# Side chain by side chain: a minibinder for a bacterial copper-binding protein

The target is a bacterial copper-binding protein, or possibly one domain of it.

Target sequence: MKKVILTVALAASTLIAFQACNNGGDNSSSTEIENTDVVPSGTYTGTANKVDPDEKEVYVKTSDGKMLELYFTDQTKLMQNGQTASFDALKEGQNLEVTVEKKGNRLEPMEVNIIQ

Starting binder: GIERIIRILRIIRRIYAFVKKYIKSPRLRRFIERIIEIAIRIIERLLRIIRRMKERARREGDEEELRRVLVLERLYDQFLFRFERLRARLRASQ

Computed backbone of the complex, before any changes:
């Protein structure tokens, strides 16, 4: 708790004052900024790299090395074995076929098929 | 400069991870809400700066700078969306 509070307070103070040419921050480790990709509308295959049930969100690592951040909507169809499935069927590590529509700098999933 | 904006992404990423970890805590709710509001304001300001850099790079035909700025705009847009979703989630849980 106290380490977390200290870290957030320091980060928040740094963000507020950043216009004064603030320092480079914490580069003591090889931490990468998590980047997600925007791809043309279409169908892609990949694996469920990360699943967040609270956000109804899946990160799909495509076969060509892209990372897609997909938030399910009421229009998103999730299919498993040819049948409609609930989001709970989606697990990390599964092979997926995803059909997405590009909306500016975001992707909207239209259909997600869990491939055994 | 652009290098400073790139380094700020690391701080924003850490703030987002912290917010996601504690967003369900009733005890920290007001603190988390304030952090989200501050992050959104900072990201919006940085996006305005990035967009001015984008316009300048286009006018001057600086293809390399334009490429770098477009990547930054995409990344900051993604974080703005992420924080806005968390804010909406908090407001809906009241």
């Amino acid at each position: 708790m106290k380490k977390v509070i200290l870290t957030v307070a320091l980060a928040a103070s740094t963000l507020i004052a950043f216009q004064a040419c603030n320092n480079g921050g914490d580069n003591s480790s090889s931490t990468e900024i998590e980047n997600t990709d925007v791809v043309p509308s279409g169908t892609y295959t990949g694996t469920a790299n990360k699943v967040d049930p609270d956000e109804k969100e899946v990160y799909v690592k495509t076969s060509d090395g892209k990372m897609l951040e997909l938030y399910f909507t009421d229009q998103t169809k999730l299919m498993q074995n040819g049948q409609t499935a609930s989001f709970d069927a989606l697990k990390e590590g599964q092979n997926l076929e995803v059909t997405v529509e590009k909306k500016g700098n975001r992707l909207e999933p239209m259909e997600v098929n869990i491939i055994q | 400069g652009i290098e400073r904006i790139i380094r700020i992404l690391r701080i924003i990423r850490r703030i987002y991870a912290f917010v996601k970890k504690y967003i369900k805590s009733p005890r920290l709710r007001r603190f988390i809400e304030r952090i989200i509001e501050i992050a959104i304001r900072i990201i919006e300001r940085l996006l305005r700066i990035i967009r001015r850099m984008k316009e300048r790079a286009r006018r001057e035909g600086d293809e390399e700078e334009l490429r770098r700025v477009l990547v930054l705009e995409r990344l900051y847009d993604q974080f703005l969306f992420r924080f806005e979703r968390l804010r909406a989630r908090l407001r809906a849980s009241q």

All structures and effects described here come from computation, with none measured in an experiment.

## Around the binder's helices

What do F31->I and E33->I do in binder helix 2, where neither original residue keeps contact with the target?

Prediction: The pair is tolerated, and the starting design remains the parent, the best design so far and the basis for the next variant. Neither isoleucine engages the target, which probably explains why little changes.

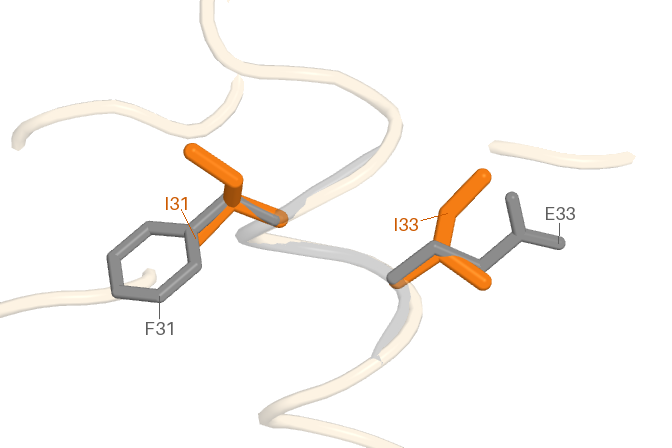
F31->I and E33->I, with old side chains gray and new ones orange; target residues, blue in close-ups, are too distant to appear here. Dashes in these pictures mark polar contacts in a single prediction; only those that persist from model to model count as bonds in the text.

What if the binder takes F31->M together with R74->K? F31 has no lasting partner, while R74, in helix 3, hydrogen-bonds to the backbone of target T36 and rests against target V38 and N105.

Prediction: This variant comes out ahead and becomes the parent. The pose shifts, but K74 keeps the same partners and M31 finds none. The slimmer lysine may fit better while retaining the charge, though neither substitution can be credited alone.

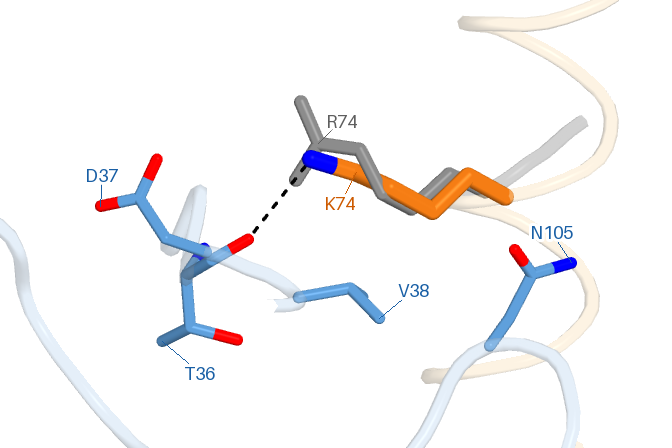
R74->K beside target T36, D37, V38 and N105.

How does the binder fare with I11->M and I38->T? I11, in helix 1, lies against target V8, and I38, in helix 2, grazes target T7.

Prediction: It finishes about level with the parent, which stays. In a shifted pose, M11 meets target A12 and the new threonine has no steady partner. One hydrophobic contact seems to replace another.

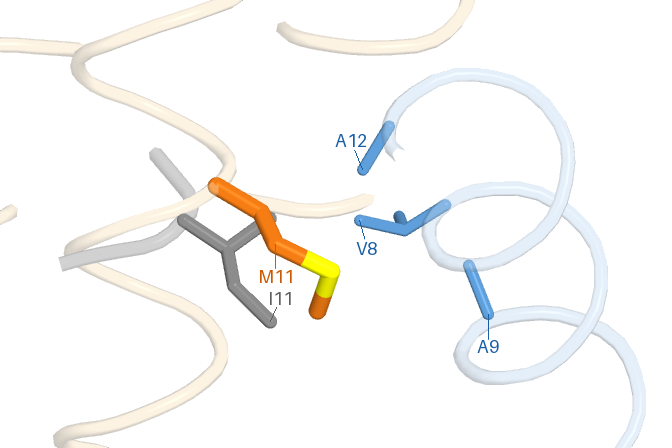
I11->M near target V8, A9 and A12.

What comes of combining Y16->R, Y22->N, K54->R and F81->Y? Binder Y16 brushes target Y71, Y22 leans on target F18, K54 has no regular contact, and F81 sits against target Y71 and R106.

Prediction: The combination is advantageous, and all four substitutions carry forward. R16 forms a salt bridge with target E32, Y81 keeps the old ring's partners, and binder N22 and R54 hold no contacts. As the pose adjusts, binder I5, R14 and D77 settle against target M1, I16 and N105, respectively. Arginine plausibly suits the acidic surroundings of position 16, but its contribution is not isolated.

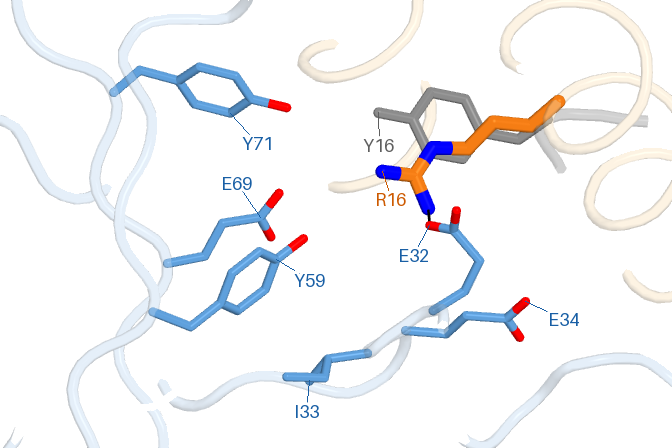
Y16->R among target E32, I33, E34, Y59, E69 and Y71.

## Helix 3 and its neighbours

What is the effect of I11->V, Q78->L, R82->K and L86->N? Binder I11 touches target V8 and A12, and Q78 hydrogen-bonds to the side chain and backbone of target T36. R82 lies along target E34, bonds to its backbone and pairs with target E69, while L86 skims target E55.

Prediction: The variant falls far behind and is dropped, with no reliable placement on the target. Leucine cannot make glutamine's side-chain hydrogen bonds, and lysine bridges partners less readily than arginine. Either could matter, as could the other substitutions.

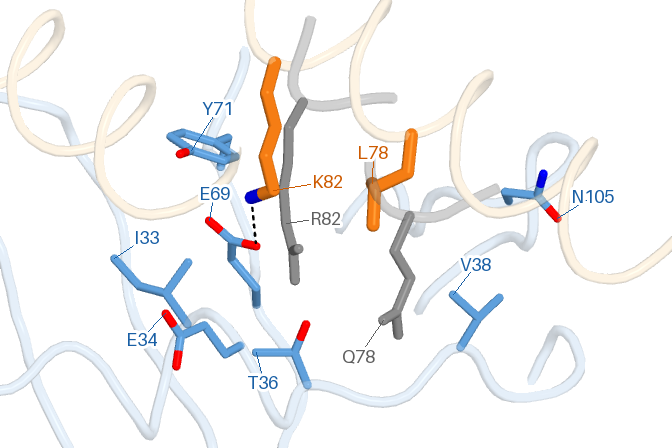
R82->K and Q78->L with target E34, T36, E69 and Y71.

Does E33->G matter on its own, given that binder E33 has no steady hold on the target?

Prediction: It is damaging, so the parent stays. G33 makes no contact either, but the pose moves, and binder R4, I5 and I11 lose target I5, M1 and V8, respectively. Since isoleucine is tolerated here in the first variant, the likelier cause is glycine's tendency to loosen a helix rather than the missing charge.

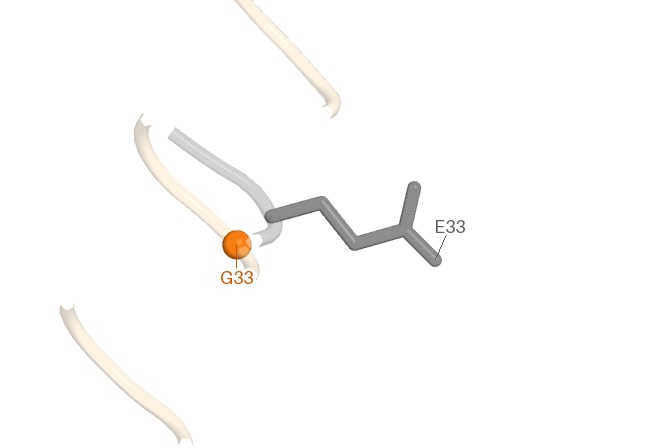
An overlay of E33->G, with no target residue near enough to draw.

What happens with R85->K and R89->K, which both preserve charge? Binder R85 rests on target Y71 and hydrogen-bonds to the backbone of target E55 and F72. R89 lies against target D54 and E55, forming salt bridges with them.

Prediction: Binding is expected to be much weaker, and the variant is discarded. No dependable pose emerges. Positive charge alone appears insufficient: at least one position probably needs arginine's reach and its flat, hydrogen-bonding guanidinium group.

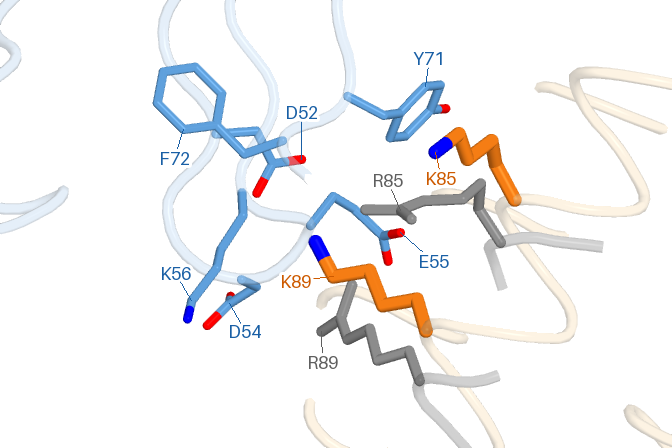
R85->K and R89->K overlaid near target D54, E55, Y71 and F72.

How about K74->L alone? The binder's lysine hydrogen-bonds to the backbone of target T36 and nestles against target V38 and N105.

Prediction: This is severely damaging, and lysine stays. The binder's position becomes uncertain. Arginine and lysine both support a pose here, suggesting that the site favors a long, positive hydrogen-bond donor, which leucine is not.

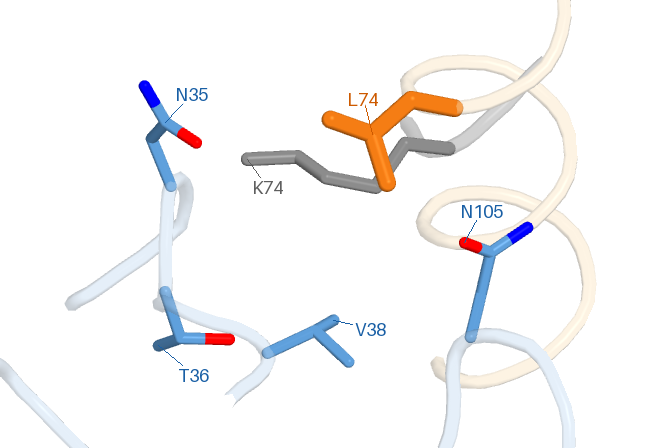
K74->L superimposed beside target N35, T36, V38 and N105.

Where do R45->M, K74->N, Q78->V and Y81->Q leave the binder? R45 touches target V4, K74 and Q78 both bond to target T36, and Y81 lies against target Y71 and R106.

Prediction: It comes out far behind the parent, which is retained. No convincing complex is found. Asparagine may be too short, valine has no side-chain hydrogen bonds to offer, and glutamine lacks an aromatic face, but these effects cannot be separated.

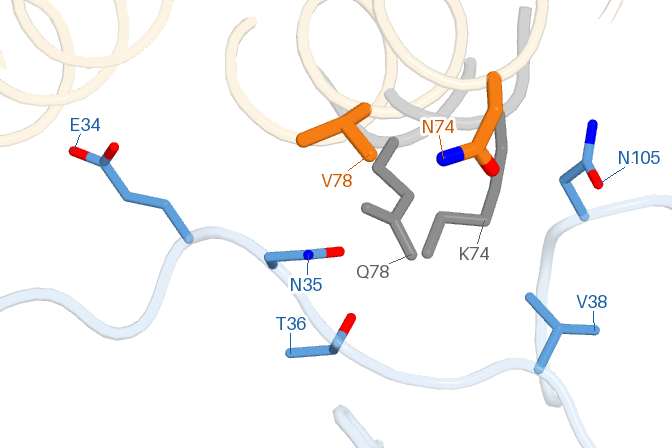
K74->N and Q78->V overlaid by target E34, N35, T36, V38 and N105.

## Helix 1, the adjoining loop and helix 3

What follows from I11->V, F18->M, D77->N and L86->V? Binder I11 meets target V8 and A12, and binder F18 meets target L15 and F18. D77 rests on target N105, and L86 just reaches target E55.

Prediction: The set is strongly damaging and is not kept. Without a trustworthy pose, the cause is unclear. The valines favor helices less than leucine does, and the lost ring or charge may also count.

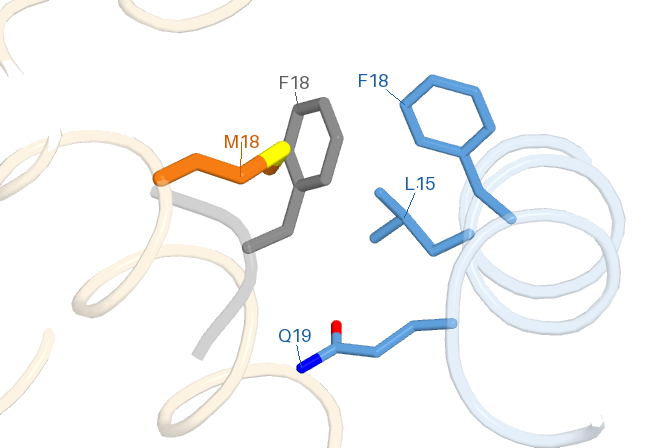
Binder F18->M overlaid near target L15, F18 and Q19.

What does I5->L do, exchanging one isomer for another where the binder touches target M1?

Prediction: The variant is modelled to bind much more weakly and is set aside. It adopts a different pose, in which L5 has no stable partner. The small contact lost does not readily explain so large an effect.

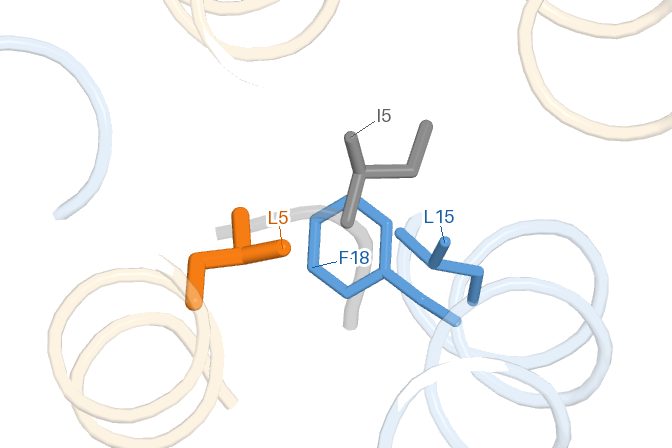
An overlay of I5->L with target L15 and F18.

What if K24->E is paired with L86->K? In the binder's loop, K24 forms a salt bridge with target D54, while L86 only brushes target E55.

Prediction: The pair is tolerated without a clear gain, so the parent is unchanged. E24 lets go of the target, and K86 forms a salt bridge with target E55, perhaps compensating. Elsewhere, binder Q78 gains a bond to the backbone of target N105, while R14 loses target I16 and E84 loses its bridge to target R106.

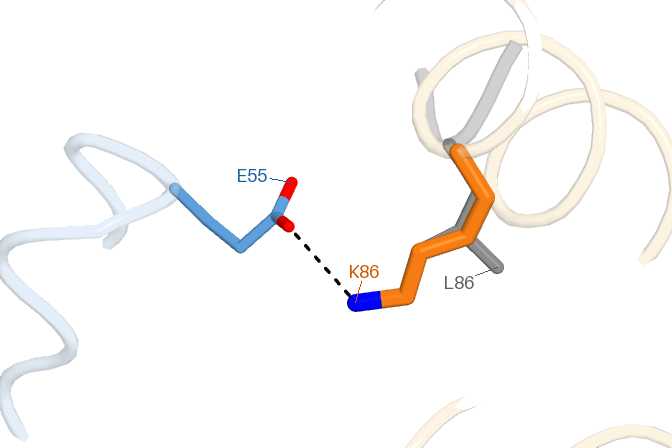
L86->K next to target E55.

How do R4->F, E73->T, K74->N and Y81->V play out? Binder R4 contacts target I5, and E73 grazes target N105. K74 engages target T36, V38 and N105, and Y81 leans on target Y71 and R106.

Prediction: The variant lands far behind and is abandoned, its binding mode unresolved. This echoes the earlier variant combining N74 with loss of the ring at 81, which casts suspicion on those positions without isolating either.

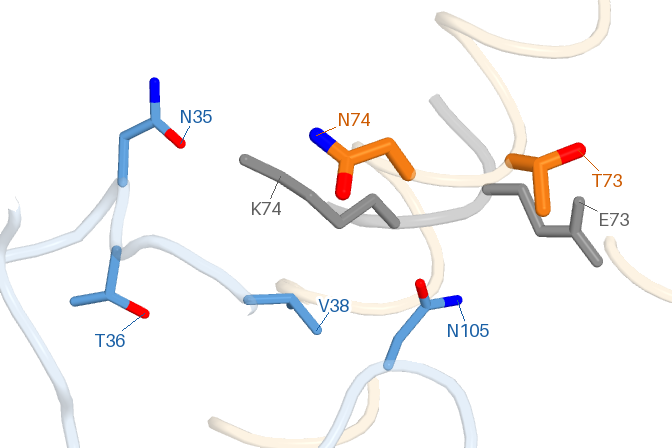
K74->N and E73->T superimposed near target N35, T36, V38 and N105.

## Along helix 3

What does Y76->F change, removing a hydroxyl from a binder residue with no consistent target contact?

Prediction: It is advantageous, giving a new parent. F76 also stays off the target, but binder Q78 gains a hydrogen bond to the backbone of target N105, and R82 settles onto target Y71. Helix 1 loses contacts with target M1, I5 and V8, so these seem dispensable. The benefit is presumably indirect, perhaps through the seating of helix 3.

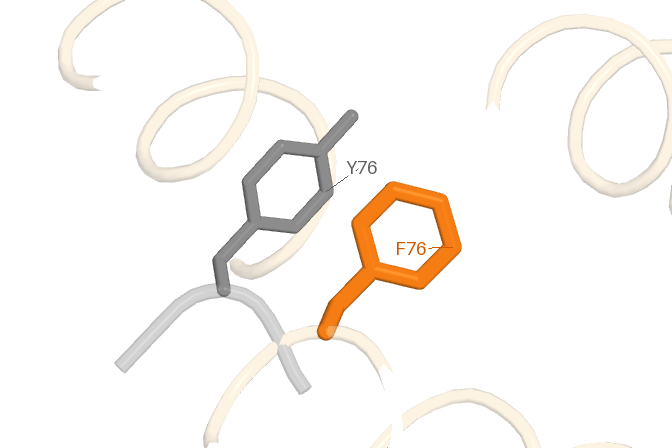
Y76->F, with no target residue within drawing distance.

What about R85->I with L86->Y? Binder R85 bonds to the backbone of target E55 and F72 while lying on target Y71, and L86 lightly touches target E55.

Prediction: Much weaker binding is computed, and the parent stands. I85 still touches target Y71 and Y86 rests on target E55, but the arginine's backbone bonds vanish. The shifted pose adds helix 1 contacts while costing binder K74 and L75 their hold on target N35, and Q78 its bond to the target T36 backbone. Hydrophobic contact seems a poor replacement for R85's hydrogen bonds, though Y86 may contribute.

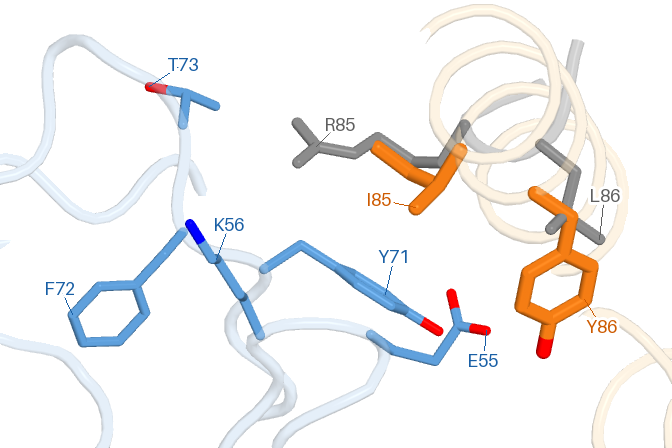
R85->I and L86->Y beside target E55, K56, Y71, F72 and T73.

How does the binder respond to D77->L and R82->F? D77 hydrogen-bonds to target N105, while R82 bonds to the backbone of target E34, touches target Y71 and pairs with target E69.

Prediction: The pair is highly damaging and is left behind. The binder cannot be placed with confidence, plausibly because nonpolar side chains leave the target's polar groups without partners.

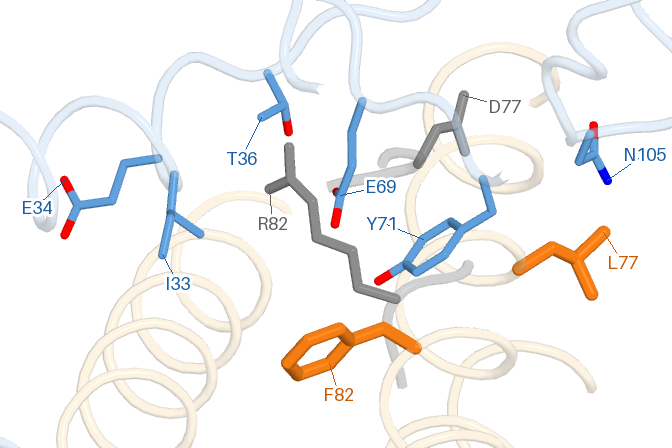
R82->F and D77->L with target E34, T36, E69, Y71 and N105.

## Helices 1 and 3 together

What results from I11->W and Y81->E? Binder I11 now just skims target L15 and I16, and Y81 sits against target Y71 and R106.

Prediction: The variant comes out behind and is not adopted. In a shifted pose, W11 contacts target L15, I16 and Q19, and E81 keeps the tyrosine's neighbours. Despite gains elsewhere, binder Q78 loses its bond to target N105, and R82 leaves target Y71. Glutamate may support this cluster less well than a ring, although the bulky tryptophan could also be responsible.

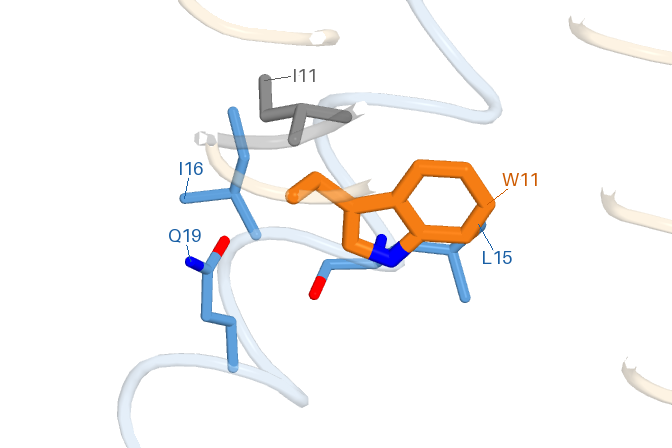
I11->W against target L15, I16 and Q19.

What do I8->T, R16->Y, S25->D and Q78->R do together? Binder I8 and S25 have no steady partners, R16 hydrogen-bonds to target Y71, and Q78 bonds to target T36 and N105.

Prediction: The variant is expected to bind more weakly, so the parent remains. R78 keeps glutamine's bonds and adds a salt bridge to target E69, T8 meets target V8, and D25 stays free. Y16 only grazes target E55 and E57. The pose shifts, making some new contacts but loosening binder L75, D77 and R82 from target N35, N105 and Y71. Losing R16 or crowding position 78 may outweigh the gains.

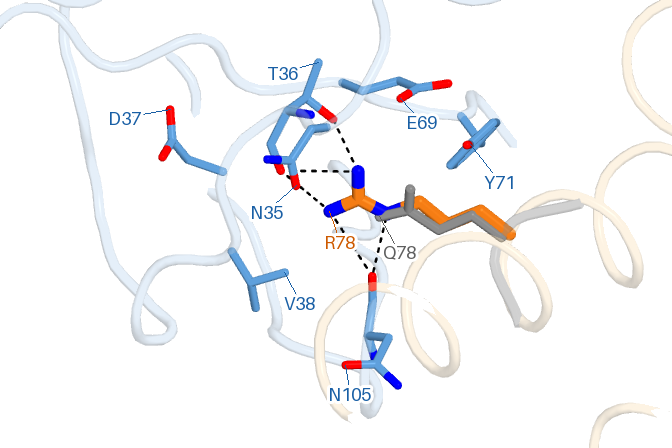
An overlay of Q78->R among target N35, T36, E69, Y71 and N105.

## The whole interface

The best design carries Y16->R, Y22->N, F31->M, K54->R, R74->K, Y76->F and F81->Y. It comes out far ahead of the start in the prediction, with a confidently modelled interface.

Final binder: GIERIIRILRIIRRIRAFVKKNIKSPRLRRMIERIIEIAIRIIERLLRIIRRMRERARREGDEEELRRVLVLEKLFDQFLYRFERLRARLRASQ

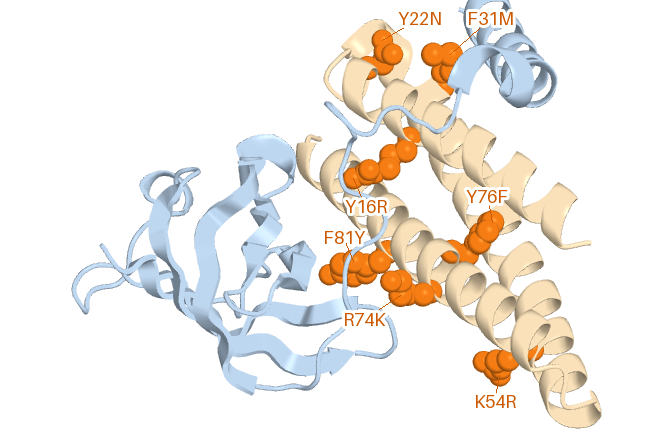
The final complex, with the target pale blue, the binder pale orange and side chains that differ from the start as orange spheres.

The predictions favor a binder whose helix 3 offers long hydrogen-bond donors to the target's backbone and acidic side chains. At one end, they prefer a positive residue at 74, lysine in the best design, and glutamine at 78, both bonding to target T36, with D77 beside target N105. In the middle, they favor an aromatic ring at 81 against target Y71 and R106. Arginines complete the face: R82 for target E34 and E69, R85 for the backbone of target E55 and F72, and R89 for target D54 and E55. Of these positions, only 74 is tested alone, so the other preferences are inferred from combinations.

Binder R13, K20 and K24 add salt bridges to target E34, D52 and D54, and R16 bonds to target Y71, though K24 can be given up when K86 is introduced. Away from the contacts, the predictions prefer phenylalanine to tyrosine at binder position 76 and disfavor glycine at 33. They also argue against leucine at 5, against exchanging both R85 and R89 for lysine and, most consistently, against replacing the polar contact residues of helix 3 with hydrophobic ones.